The target was a triacylglycerol lipase from Sordariaceae.

Target sequence: MPVIVDLDAEAAPKPRILVVSLEYQECYDESVNRFLTPMTELATVQRVKKAATLTRLLTNESSEPYSAIVLTDAALTLPENLPLWEHVLSYLRRTGATAVLTGQVACFVIPDDLDDFFRVSGLPEWKAGMYQRNIVVMNEQADGIRDATHFDIGDKNGLKAAYSVKSLCLSGVKSEHRWYVPDATQEDPNLNIAARLTRSPEGRDPERVRQQAAVAYGPVGEKGRIGWVGDINTEDPSVKVILALCGLDPAKAHVEPLKPRGLRFDAAQGRFVEIED

Starting binder: MEEIKKRLAELEEKVNKGEKVDEDIIFELYELIEKAGAMAKDKQLIRKIRDFSSFLDFELSFLDEKILRNIIENMIAFLQFLLRELEIEEEKQ

Modelled complex:
């Protein structure tokens, strides 16, 4: 007689993650799904697209708290939405949840609005920084990163020690809160087209560059946390960083390789549309 | 600025003649987009410029000849849109 083992009886409940997409645009779903798909394999995910629904979910006393709240766009950085962001901050302080800014935030955020967003969050030193492609390097001394690297049981499937990314970085982030730091000295001086297009003289100064944070993770009150993933393209290594900031094991994620998006810009409409085959 | 419009027309003509496209056209178009983009004051236009910059960086990472021509066509279309929007901003001053 075979012994039946109930694998569900051994597992802790899946964490609950709230994904906030208040400025939803269908054309960006491919990019957001790059982290959303593996996230739904590892967690119970609820996505909200309306401010009123977000408010109700944050005030619902009868459900288990979310362990992470992922902002996929810049909506909560708009000055008119800062009161709603303050409701999210209260939730983080009460529950110890982590807010993660990723997806389309870095593409769309206005630097002055981002500065105000962090000031309201209790991080007045955190400011919009450099916007360029760099090799970024893991700061193994950063708060919380040792726990995330313990998820990487097979080196190649976990967090990378270094990778190339185009980021909106933050300046003013303390060293213990910088998970990934750009390092201009590791870059090939014969840069590809993308790198040559974006590099300013300031962005070539190694001392200034290494004081930036491509990925940040810092406190909100005593229990809460806030994470910043500055990657504008949601590239493969950044998917694993997003999962780790949400408290998920990045080594368990299956990430599809990036492909060209098949888009053209329509000048009359002022937006991207799909290219027909 | 009329200088930017003139140069865009010259680049469009070069591309339309079926001449071989290369990275130099991309650098020229990027410079024009950057110059025009620096004039933008409307927050929504600035966000569209950043969105296009993200698209450009992503597509260039593949470095395929088909991708290069598509990128050039997109840059031309975006610059036409950007110049039109800048004229609208200027008229509202």

Every structure and binding outcome here was computed, not measured.

## Mutant 1: Glu59Asp, Phe81Pro

Binder Glu59 lay against target Pro260 and hydrogen-bonded to the Arg261 backbone, while Phe81, in helix 4, touched target Phe265, Ala267 and Gly270. Predicted binding was much weaker, and the starting design remained the running best. The mutant could not be placed reliably on the target. Proline probably disturbed the helix besides removing an aromatic contact, although the shorter Asp59 may have contributed.

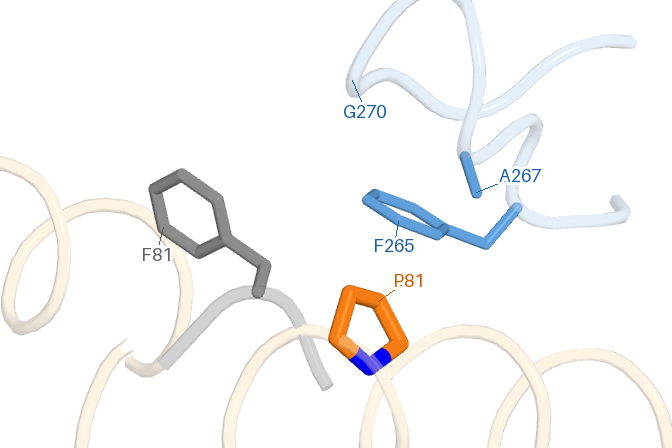
Phe81Pro beside target Phe265, Ala267 and Gly270, with the old side chain gray, the new one orange and target residues blue. In every panel, a dashed line is a polar contact in that particular model; the text counts only contacts that most of the models share.

## Mutant 2: Tyr30Asn, Glu59Gln

Binder Tyr30, in helix 2, rested on target Leu197, and Glu59, in helix 3, met target Pro260 and Arg261. The pair was predicted to strengthen binding and became the running best. Asn30 made no consistent contact, while Gln59 kept the old interactions and added packing against target Arg261. A neutral amide may have suited this spot better, but neither mutation was tested alone.

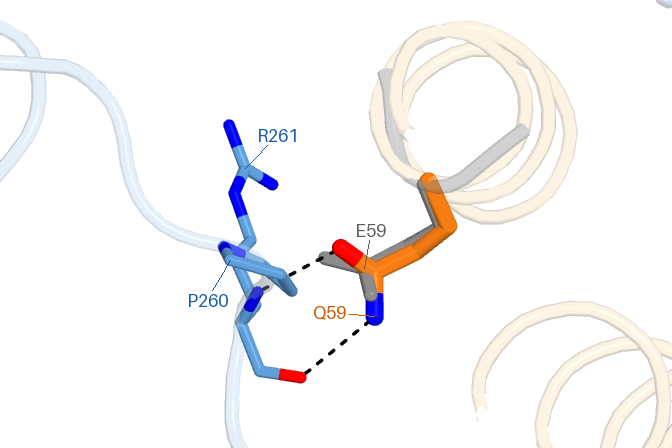
Glu59Gln with target Pro260 and Arg261.

## Mutant 3: Leu68Trp

Leu68, in binder helix 4, only grazed target Ile193. Predicted binding was essentially unchanged, and the mutation was not kept. Tryptophan made the same glancing contact, suggesting that the position was too peripheral for extra bulk to matter.

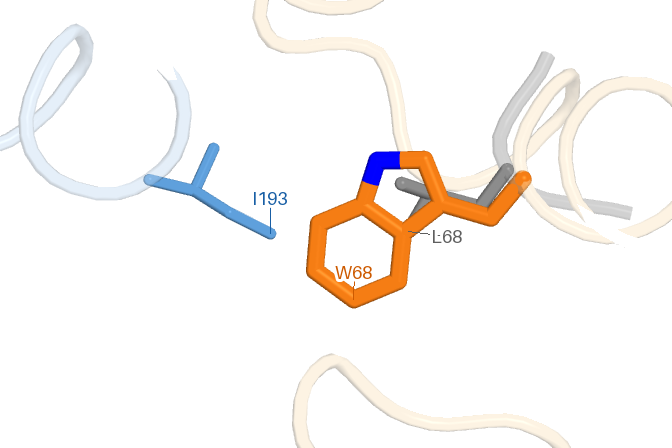
Leu68Trp with target Ile193.

## Mutant 4: Ser54Gly

Ser54, in binder helix 3, hydrogen-bonded to target Asn233. With glycine, predicted binding was stronger, giving a new running best. Gly54 lightly brushed target Tyr131, Ile232 and Asn233. Elsewhere, binder Lys43 gained contact with target Ile110 and a salt bridge to Asp113, and binder Arg47 paired with target Glu23. Removing the side chain may have let the helix settle more favorably, outweighing the lost hydrogen bond.

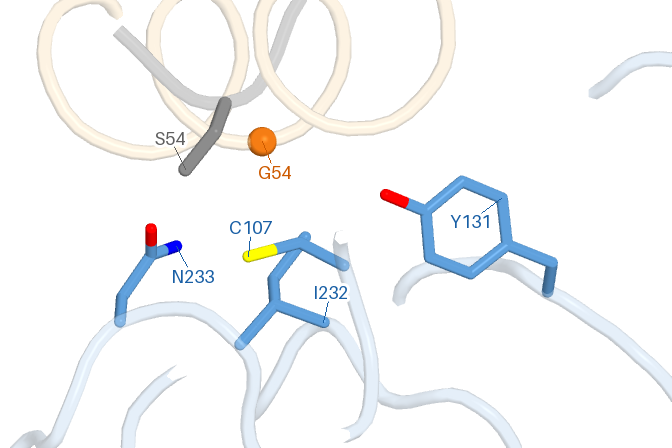
Ser54Gly among target Cys107, Tyr131, Ile232 and Asn233.

## Mutant 5: Arg47Phe, Asp57Asn

In binder helix 3, Arg47 formed a salt bridge with target Glu23, hydrogen-bonded to the Phe108 backbone and touched Phe108 and Ile110. Binder Asp57 paired with target Arg133, leaned on Lys166 and hydrogen-bonded to Asn233, close to the like-charged Glu235. The mutations were predicted to weaken binding greatly and were dropped. Phe47 retained only the packing, and Asn57 only hydrogen-bonded to target Lys166. The lost salt bridges were a likely cause, though their shares could not be separated.

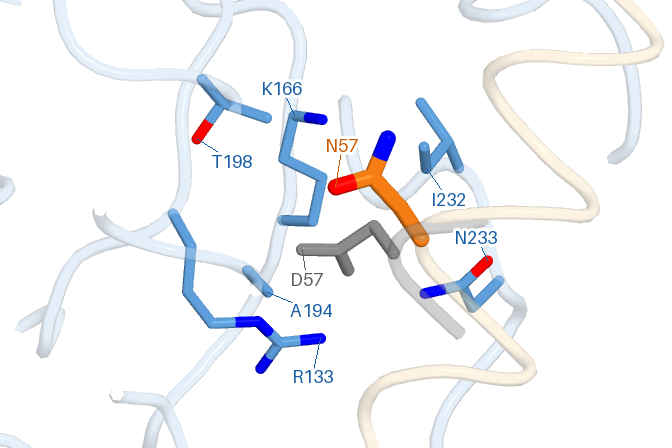
Asp57Asn with target Arg133, Lys166, Ala194, Thr198, Ile232 and Asn233.

## Mutant 6: Asp57Gln, Asn74Leu

Binder Asp57 held its salt bridge to target Arg133, and Asn74, in helix 4, touched target Arg264 and hydrogen-bonded to the Phe265 backbone. Predicted binding came out far weaker, so the running best stood. No dependable bound structure emerged. Glutamine lacks the charge and leucine's side chain cannot hydrogen-bond, so either could have removed an anchor.

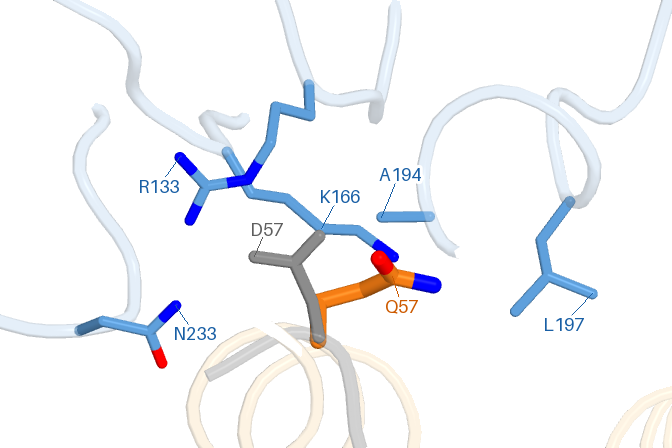
Asp57Gln, overlaid on the earlier design's pose, with target Arg133, Lys166, Ala194, Leu197 and Asn233.

## Mutant 7: Phe58Trp, Phe78Tyr

Phe58, in binder helix 3, lay against target Asn233 and the loop from Leu258 to Arg261. Phe78, in helix 4, touched target Phe265. Enlarging both was predicted to weaken binding sharply, and neither was kept. Tyr78 still met target Phe265, but Trp58 lost target Arg261, and binder Asp51 lost a backbone hydrogen bond to target Cys107. Crowding was plausible, although these modest changes did not explain so large a drop.

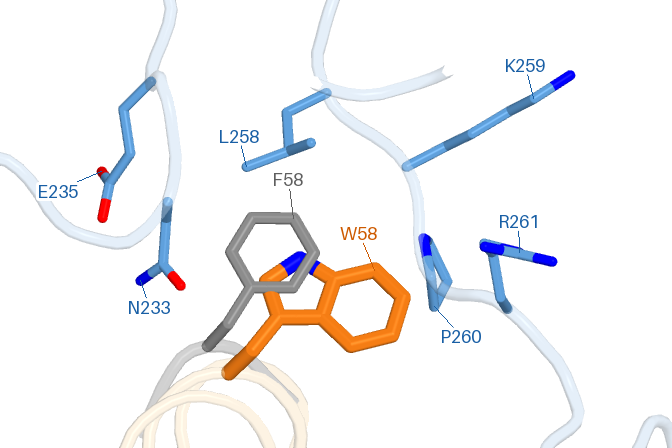
Phe58Trp with target Asn233, Glu235 and Leu258 through Arg261.

## Mutant 8: Glu23Lys, Phe55Ala

Binder Glu23, in helix 2, touched target Ile193, and Phe55, in helix 3, sat against target Arg261 and Phe272. Much weaker predicted binding left the running best in place. Lys23 still reached target Ile193 and Ala55 still reached Phe272, but both Ala55 and binder Gln59 lost target Arg261. Removing the ring probably left a gap, and the charge reversal near target Arg196 may have added a penalty.

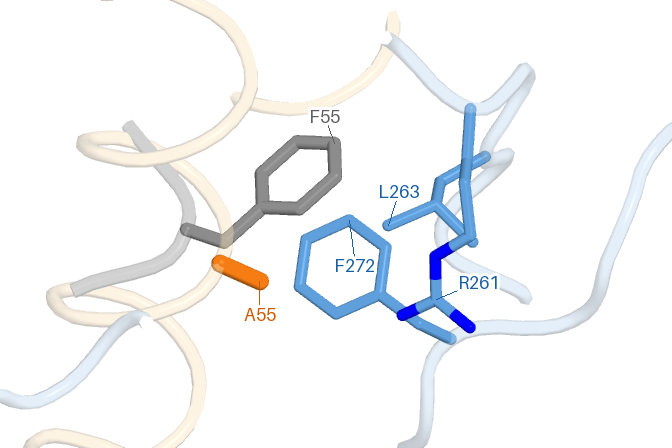
Phe55Ala with target Arg261, Leu263 and Phe272.

## Mutant 9: Phe58Asn

The ring of binder Phe58 spanned target Asn233 and Leu258 through Arg261. Asparagine was predicted to strengthen binding, and this mutant became the running best. Asn58 hydrogen-bonded to the backbones of target Lys259 and Arg261, and binder Phe55 gained target Leu263, although some contacts elsewhere disappeared, including binder Ile67 with target Pro260. The loop's exposed backbone seemed to prefer a small polar partner to a ring, consistent with the tryptophan mutant.

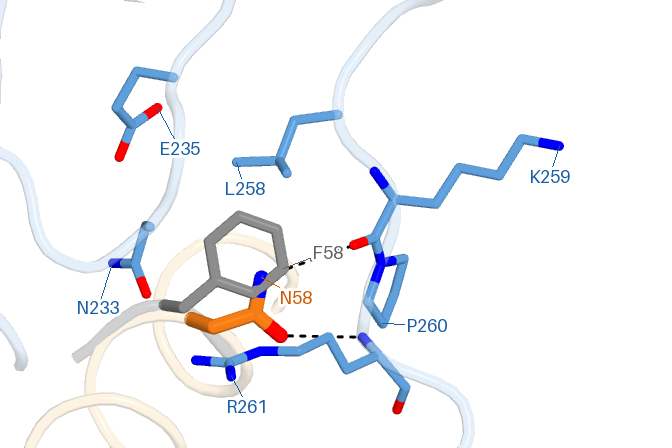
Phe58Asn with target Asn233, Glu235 and Leu258 through Arg261.

## Mutant 10: Phe27Met, Asp51Glu

Phe27, in binder helix 2, covered target Ile193, Arg196 and Leu197. Asp51, in helix 3, hydrogen-bonded to target Tyr28 and touched both it and Phe108. Predicted binding was stronger, and both mutations were carried forward. Met27 kept target Ile193 and Leu197, while Glu51 preserved the aspartate's contacts and also reached target Phe272. The longer acid may have filled this aromatic patch better, though flexible methionine could also have helped.

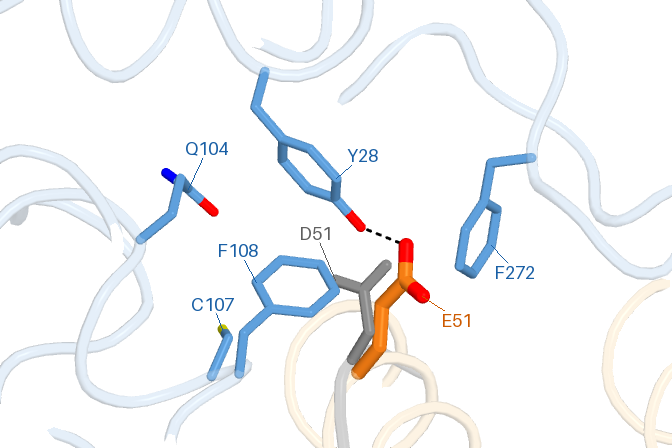
Asp51Glu among target Tyr28, Gln104, Cys107, Phe108 and Phe272.

## Mutant 11: Phe55Tyr, Ser61Lys

Binder Phe55 rested on target Leu263 and Phe272, while Ser61, at the end of helix 3, scarcely reached target Arg133 and Leu191. Together the mutations were predicted to strengthen binding, and they entered the running best. Tyr55 kept the ring's contacts, and Lys61 formed a salt bridge with target Glu235 despite lying near the positive Arg133. Other contacts shifted, with the binder's Gly54 backbone gaining a hydrogen bond to target Tyr131 and binder Arg47 losing its salt bridge. The Lys61 pairing was a plausible source of the gain but was not isolated.

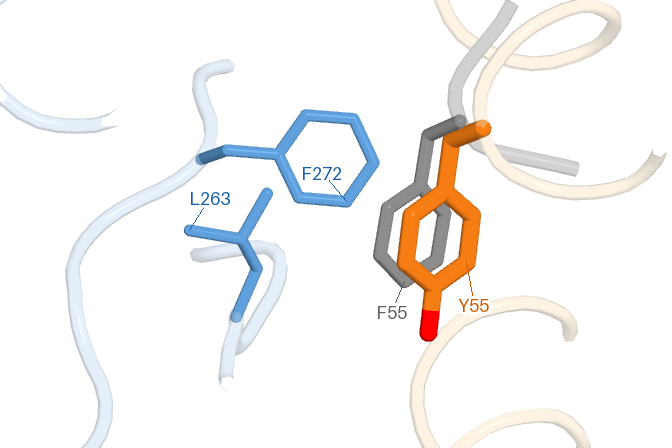
Phe55Tyr with target Leu263 and Phe272.

## Mutant 12: Asn74Ile

Binder Asn74 hydrogen-bonded to the backbones of target Leu263 and Phe265 and lay along Arg264 and Phe265. This mutation alone made predicted binding far weaker and was discarded. Ile74 only skimmed target Phe265, and salt bridges gained elsewhere did not compensate. The target strand apparently needed the amide's hydrogen-bond donor and acceptor, which also fitted the earlier leucine result.

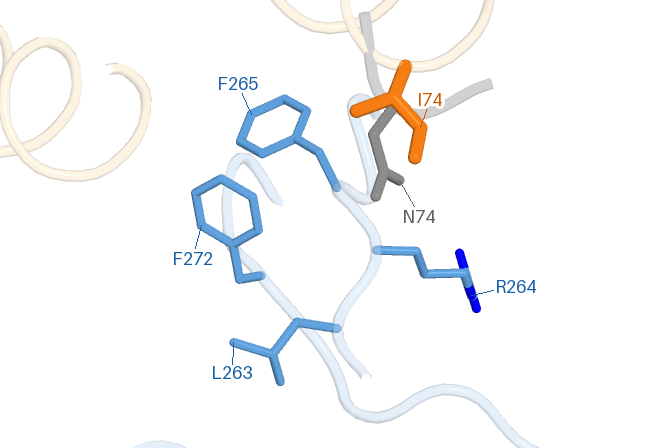
Asn74Ile with target Leu263, Arg264, Phe265 and Phe272.

## Mutant 13: Asp57Met, Leu63Ile

Binder Asp57 paired with target Arg133, touched Lys166 and hydrogen-bonded to Asn192 and Asn233. Leu63, in a binder loop, had no lasting target contact. The pair was predicted to weaken binding severely, and the running best was retained. The mutant's position on the target was too uncertain to assign contacts. A hydrophobic residue in this charged site was the likelier cause, though an effect on the binder loop remained possible.

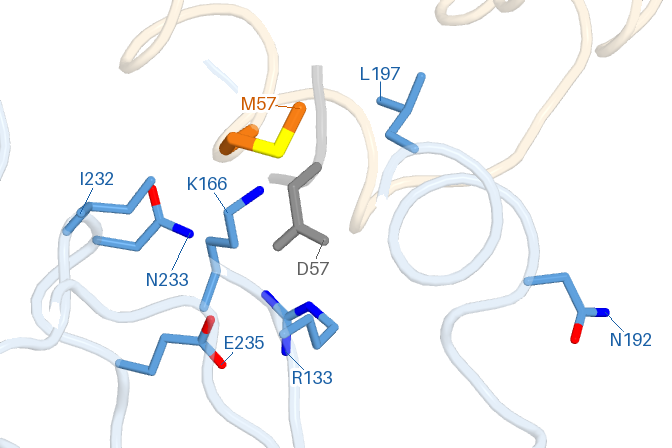
Asp57Met with target Arg133, Lys166, Asn192, Leu197, Ile232, Asn233 and Glu235.

## Mutant 14: Arg50Leu, Glu51Gln

Arg50, in binder helix 3, hydrogen-bonded to the backbones of target Ala106 and Val109, and met Tyr131 through packing and its own backbone. Binder Glu51 engaged target Tyr28, Phe108 and Phe272. Predicted binding was much weaker, and both mutations were dropped. Leu50 kept only the packing on target Tyr131, while Gln51 still hydrogen-bonded to target Tyr28 but lost Phe272. The missing arginine hydrogen bonds probably mattered, though neutralizing Glu51 may have too.

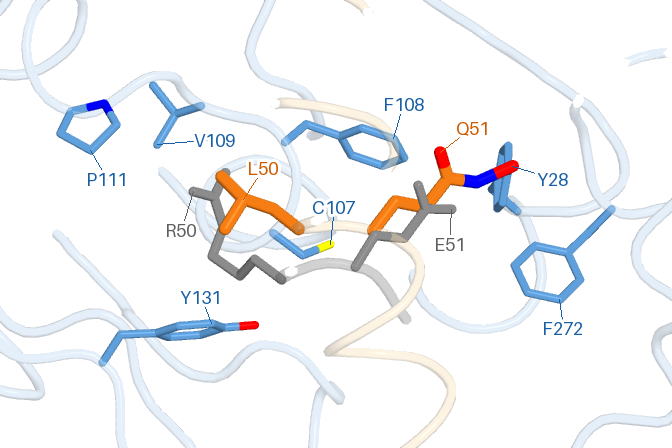
Arg50Leu and Glu51Gln with target Tyr28, Cys107, Phe108, Val109, Pro111, Tyr131 and Phe272.

## The resulting design

Mutant 11 was the overall best, with far stronger predicted binding than the start. It carried Phe27Met, Tyr30Asn, Asp51Glu, Ser54Gly, Phe55Tyr, Phe58Asn, Glu59Gln and Ser61Lys.

Final binder: MEEIKKRLAELEEKVNKGEKVDEDIIMELNELIEKAGAMAKDKQLIRKIREFSGYLDNQLKFLDEKILRNIIENMIAFLQFLLRELEIEEEKQ

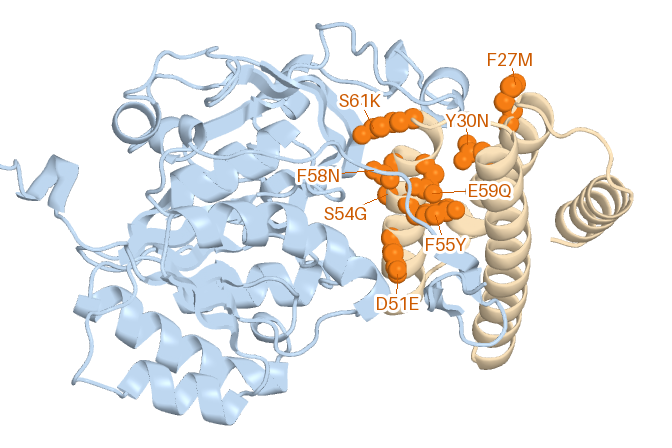
The final complex, with the target pale blue, the binder pale orange and side chains that differ from the start as orange spheres.

The predictions favored an interface carried by binder helices 3 and 4, with polar side chains facing exposed target backbone. Single mutations gave the clearest evidence, supporting glycine at binder position 54 and asparagine at 58 and 74, although Asn58 ended up touching only target Asn233.

Paired mutations pointed less directly to arginine at binder positions 47 and 50, glutamate at 51, an aromatic ring at 55 and glutamine at 59. They also supported complementary charges, with binder Asp57 opposite target Arg133 and binder Lys61 opposite target Glu235. Hydrophobic packing persisted where binder Met27 met target Ile193 and Leu197, and where binder Phe78 and Phe81 met target Phe265.

The predictions disfavored hydrophobic replacements for binder Asn74, along with mutants that removed the charge at 57, stripped the arginine from 47 or 50, shrank 55, enlarged 58 and 78 together, or put proline into helix 4.